User: How can an antibody grip a site that mixes positive charges, polar amides and small hydrophobic patches? The target is a bacterial SH3 domain protein from Comamonadaceae.

Target: MRVLKRQGKWVQVQDFENDRGWVYAPLTSRTPYHIVKANVANIRTGPGTKYRVIARASRGDLLRTKAKKTGWVKVEQSNGQMGWMSKKLVWGW

Starting Fv: VH: DVQLQESGPGLVKPSQSLSLTCSVTGYGNISDYNYSWIRQFPGNKLEWMGYIYANGRTRFNPSLKSRFSITRDTSKNQFFLKLNSVTTEDTATYYCTRLDKKLKVIAFWGQGTSVTVSS VL: DIQLTQTTSSLSASLGDRVTISCRASQDVDEVFNWYQQKPDGTVKLLIYYASNLYSGVPSRFTASGSGRDYSLAISNLEQEDIATYFCQQTIFLPLTFGGGTKLEIK

Expert: It has to reconcile charge pairing, hydrogen bonding and packing. All structures and binding outcomes here are computed, not measured. Numbering is sequential along each chain; HC and LC mark heavy and light chain residues, and unmarked residues are the target's.

Initially, LC D30 pairs with R44 and hydrogen bonds to N42, LC Y50 lies against V40 and R56, and CDR-L3 meets N39 and its surroundings.

User: Briefly, how does HC R57D + LC I92L + LC L96T change binding?

Expert: It leaves predicted binding about as is. In CDR-L3, LC L92 keeps isoleucine's backbone bond to N39 and packing on L89. The other changes remove only glancing contacts with D19 and N39, while LC T91 gains a hydrogen bond to N39.

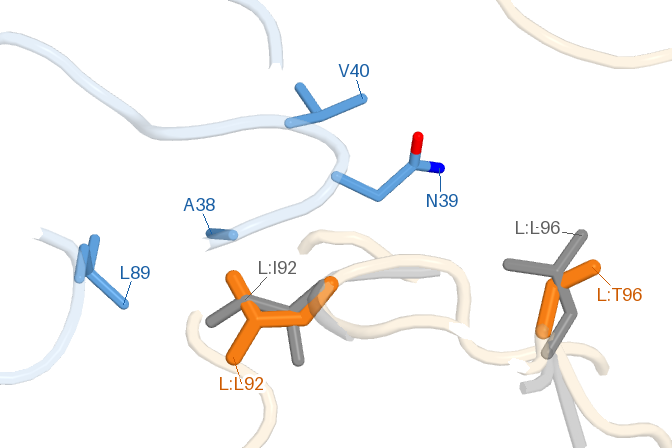
LC I92L and LC L96T near target N39 and L89, with old side chains gray, new ones orange and target residues blue. In every panel, a dashed line is a polar contact in that particular model; the discussion ignores those that don't recur across predictions.

User: Would LC D30G + LC Y50W + LC I92V leave binding unaffected?

Expert: No, predicted binding drops sharply. The mutant has no reliably modelled pose, so its contacts are unknown. Glycine cannot supply the salt bridge to R44, and tryptophan may crowd V40 and R56, but no change is isolated.

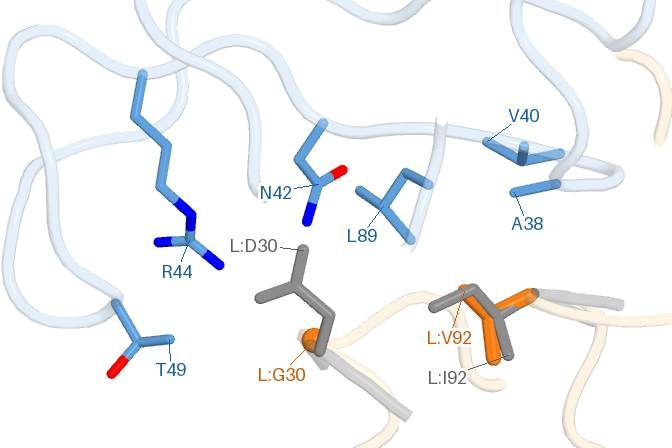
LC I92V and LC D30G near target N42, R44 and L89.

User: Is HC R57D + LC E31D + LC L96D an improvement or a regression?

Expert: Neither; it is predicted to perform on par. LC D31 in CDR-L1 forms a salt bridge with R44, which glutamate only brushed, and LC T91 again gains a bond to N39. These extra polar contacts bring no net benefit.

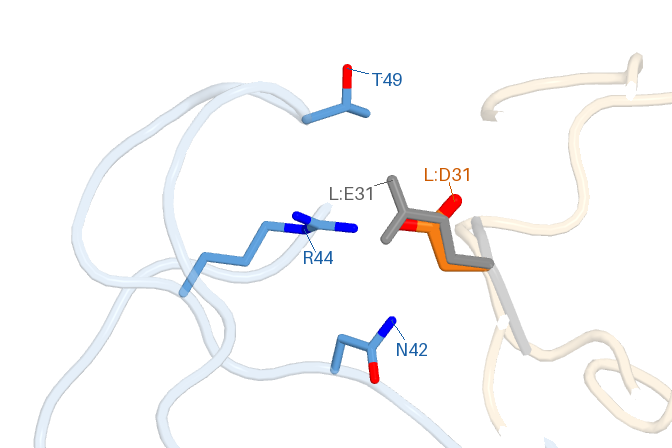
LC E31D near target N42, R44 and T49.

User: What does HC R59K do to binding?

Expert: Nothing notable; modelled binding holds steady. Lysine at this CDR-H2 position gains salt bridges with E17 and D19 but, like arginine, sits near the target's own R59. Repulsion may offset the attraction.

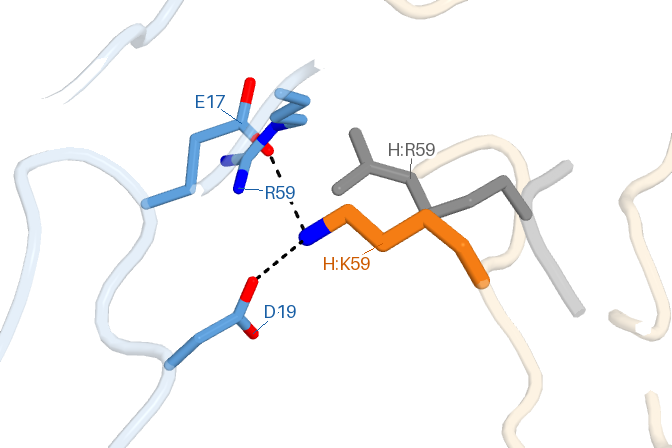
HC R59K near target E17, D19 and R59.

User: Does LC D30Y + LC F93Y + LC L94Y gain affinity?

Expert: No, it greatly reduces predicted affinity, and no dependable pose emerges. Originally, LC F93 rests on K37, A38 and L89, and LC L94 on N39. Tyrosines might crowd that surface while LC D30Y removes an acid facing R44, but the cause is uncertain.

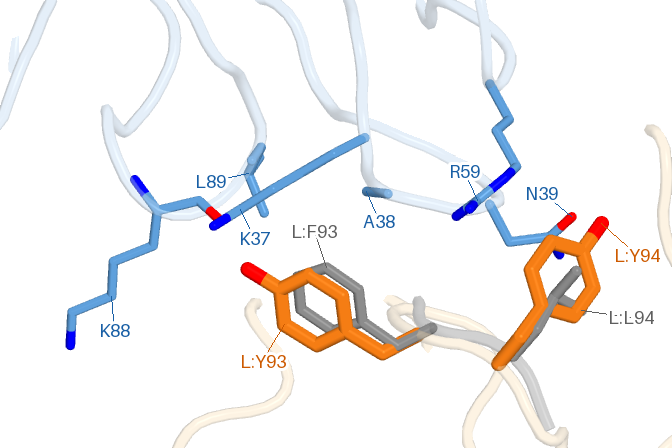
LC F93Y and LC L94Y, laid onto the earlier pose, near target K37, N39 and L89.

User: How does HC R59Y change binding?

Expert: It boosts predicted binding, and this becomes the working design. Tyrosine packs against target R59, where arginine and lysine each placed a like charge. A neutral ring plausibly removes repulsion while offering a face for the guanidinium group.

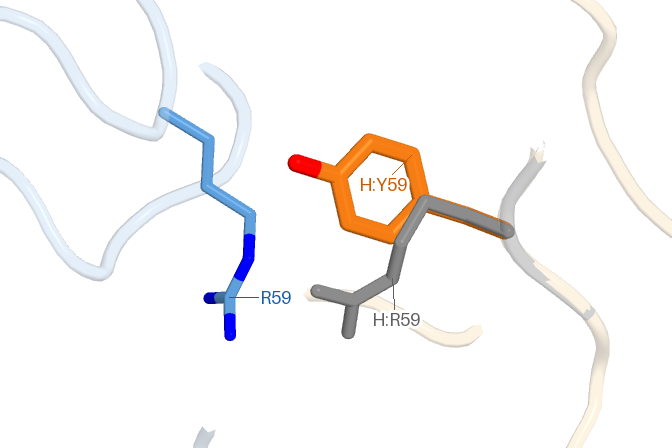
HC R59Y beside target R59, with the old binder laid onto the new pose.

User: Is it true that HC Y53W + LC I92N + LC F93E would leave binding unaffected?

Expert: No, computed binding drops. HC W53 gains packing on target R59, and LC N92 bonds to the V40 backbone. However, both LC changes give up L89, and LC E93 also leaves K37 and A38. Losing this nonpolar cover probably outweighs the gains.

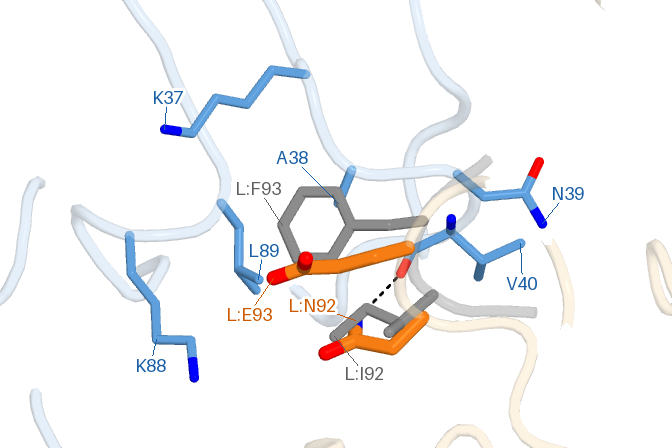
LC I92N and LC F93E near target K37, A38, V40 and L89.

User: Is LC Y50I an improvement or a regression over the working design?

Expert: A large predicted regression. Isoleucine in CDR-L2 still meets R56 but loses V40. Contacts of HC Y59 with target R59 and LC F93 with L89 also vanish, suggesting that the broad ring helps seat the whole antibody.

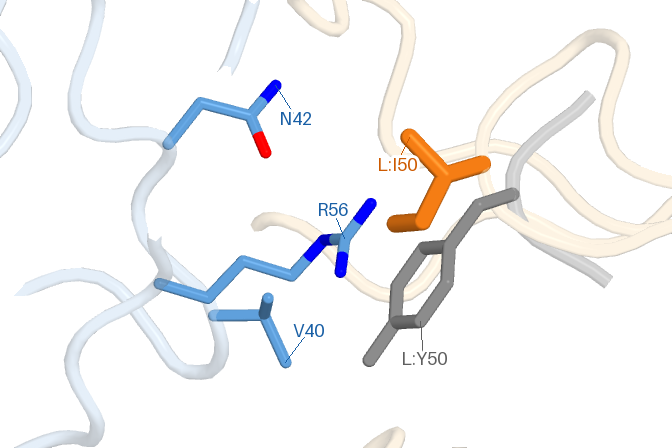
LC Y50I near target V40, N42 and R56.

User: What does HC K104N + LC D30Y + LC I92V do to binding?

Expert: Predicted binding holds about steady. LC Y30 trades the R44 salt bridge for packing on T49, S86 and L89 and a hydrogen bond to S86. Meanwhile, HC N104 loses lysine's bond to S58, and LC V92 loses L89. Gains and losses may cancel, and the acid is evidently replaceable in this setting.

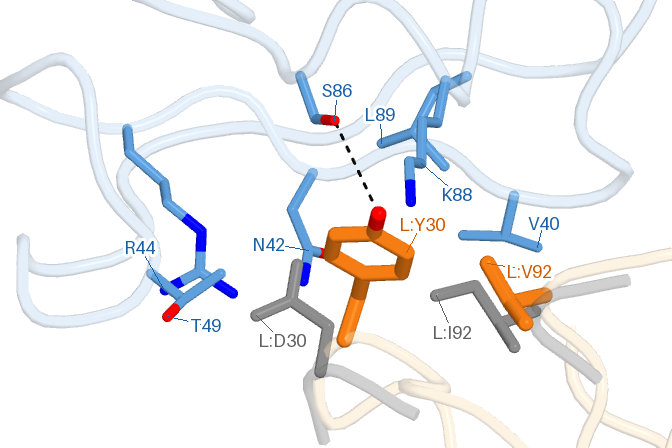
LC D30Y and LC I92V near target R44, T49, S86 and L89.

User: Is LC T91I a gain-of-affinity change?

Expert: Yes, predicted affinity improves, and the change is carried forward. The backbone bond to N39 persists and HC Y59 loosens from target R59, so the contacts do not explain the gain. A more hydrophobic side chain may suit nearby V40.

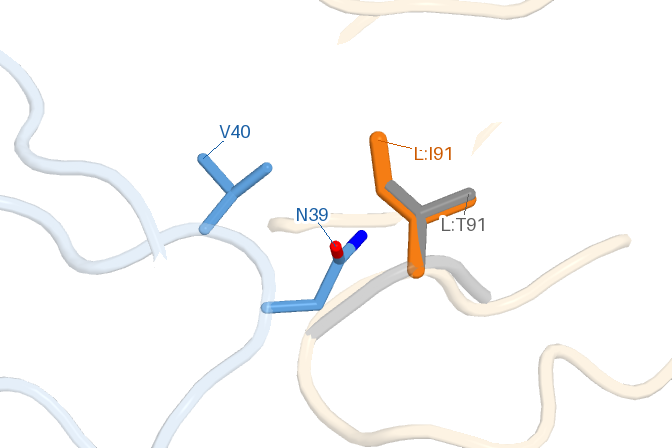
LC T91I near target N39 and V40.

User: How does HC N29P + HC Y59R + LC I91Q change binding?

Expert: It erodes predicted binding. HC position 29 stays off the target. HC R59 pairs with E17 and D19 but restores the like charge near target R59, while LC Q91 keeps the N39 bond but is polar. Undoing either earlier gain could be responsible.

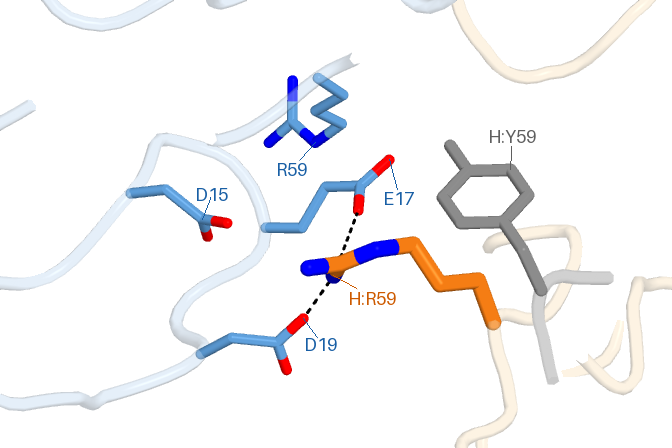
HC Y59R near target E17, D19 and R59.

User: Would LC V32I + LC I91V + LC I92P leave binding unaffected?

Expert: No, modelled binding falls steeply. LC I32 extends from V40 to A41 and N42, LC V91 touches V40, and the backbone bonds to N39 survive. Yet LC P92 loses L89, and LC F93 leaves K37 and A38. Proline may reshape the loop, though its effect is not isolated.

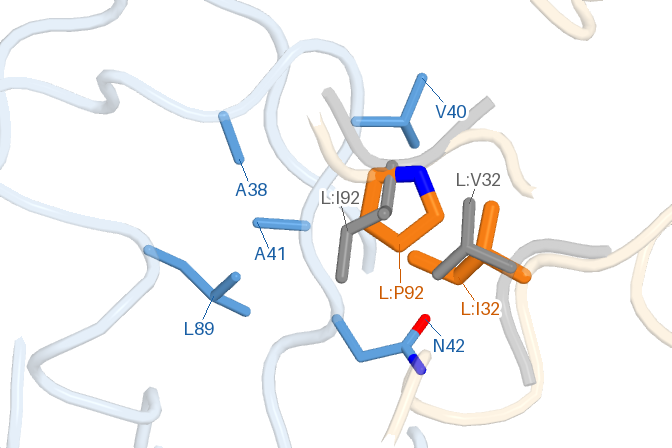
LC I92P and LC V32I near target V40, A41, N42 and L89.

User: For binding, is LC I91P an improvement or a regression?

Expert: A predicted regression. The backbone bond to N39 remains, so the contacts offer no explanation. Proline may constrain the loop or present less useful nonpolar surface.

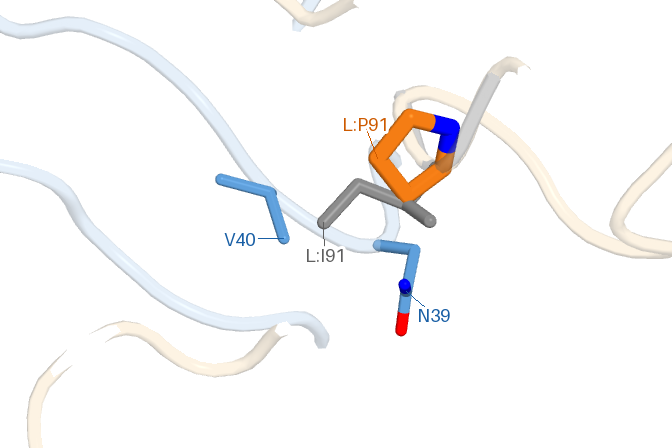
LC I91P near target N39 and V40.

User: What does HC I30F + HC N34D + LC D30E do to binding?

Expert: It strengthens predicted binding, and all three changes join the working design. Neither CDR-H1 position makes steady target contact. The longer LC E30 gives up a side-chain bond to N42, keeps the backbone bond and R44 salt bridge, and reaches T49. LC E31 now pairs with R44 too. This mutant alone cannot apportion credit.

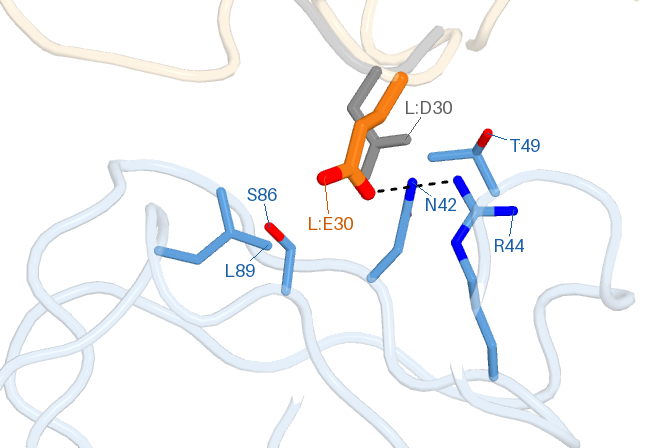
LC D30E near target N42, R44 and T49.

User: Is LC E30D a gain-of-affinity change?

Expert: No, it reduces predicted affinity. Aspartate recovers the side-chain bond to N42 but loses T49, and LC I91 loses the V40 packing it has in the working design. This isolated reversal supports glutamate, probably for its reach.

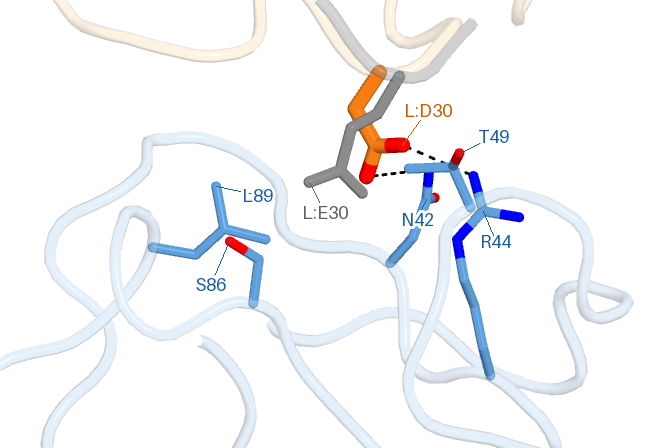
LC E30D near target N42, R44 and T49.

User: Briefly, how does LC I91L change binding?

Expert: It leaves predicted binding about the same, so isoleucine stays. Leucine keeps the N39 backbone bond without packing on V40, suggesting that aliphatic character matters more than that particular contact.

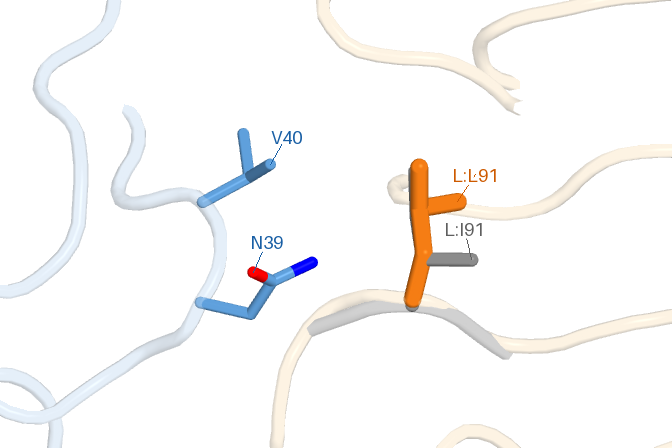
LC I91L near target N39 and V40.

User: Which design comes out best?

Expert: The one carrying HC I30F + HC N34D + HC R59Y + LC D30E + LC T91I. It is predicted to bind far better than the start, with a confidently modelled interface.

Final Fv: VH: DVQLQESGPGLVKPSQSLSLTCSVTGYGNFSDYDYSWIRQFPGNKLEWMGYIYANGRTYFNPSLKSRFSITRDTSKNQFFLKLNSVTTEDTATYYCTRLDKKLKVIAFWGQGTSVTVSS VL: DIQLTQTTSSLSASLGDRVTISCRASQDVEEVFNWYQQKPDGTVKLLIYYASNLYSGVPSRFTASGSGRDYSLAISNLEQEDIATYFCQQIIFLPLTFGGGTKLEIK

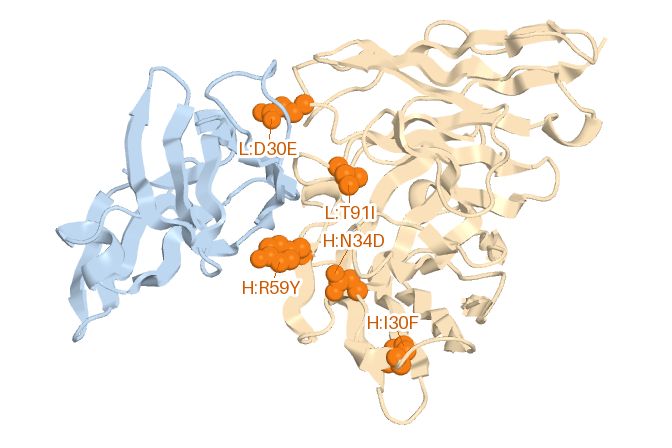
The final complex, with the target pale blue, the binder pale orange and side chains that differ from the start as orange spheres.

User: What does this target want from a binder?

Expert: The predictions favor an interface carried mainly by the light chain. LC E30 and LC E31 offer acids to R44, with glutamate preferred over aspartate at LC 30. LC V32 and the aromatic LC Y50 cover V40, and the ring also meets R56. CDR-L3 holds N39 through its backbone, with isoleucine or leucine at LC 91 and LC 92, and LC F93 over K37, A38 and L89. Opposite target R59, neutral HC Y59 is favored over a positive residue.

The predictions argue against isoleucine at LC 50 and proline at LC 91. Less certainly, since those changes come in combinations, they also disfavor polar residues or proline that uncover the K37, A38 and L89 patch.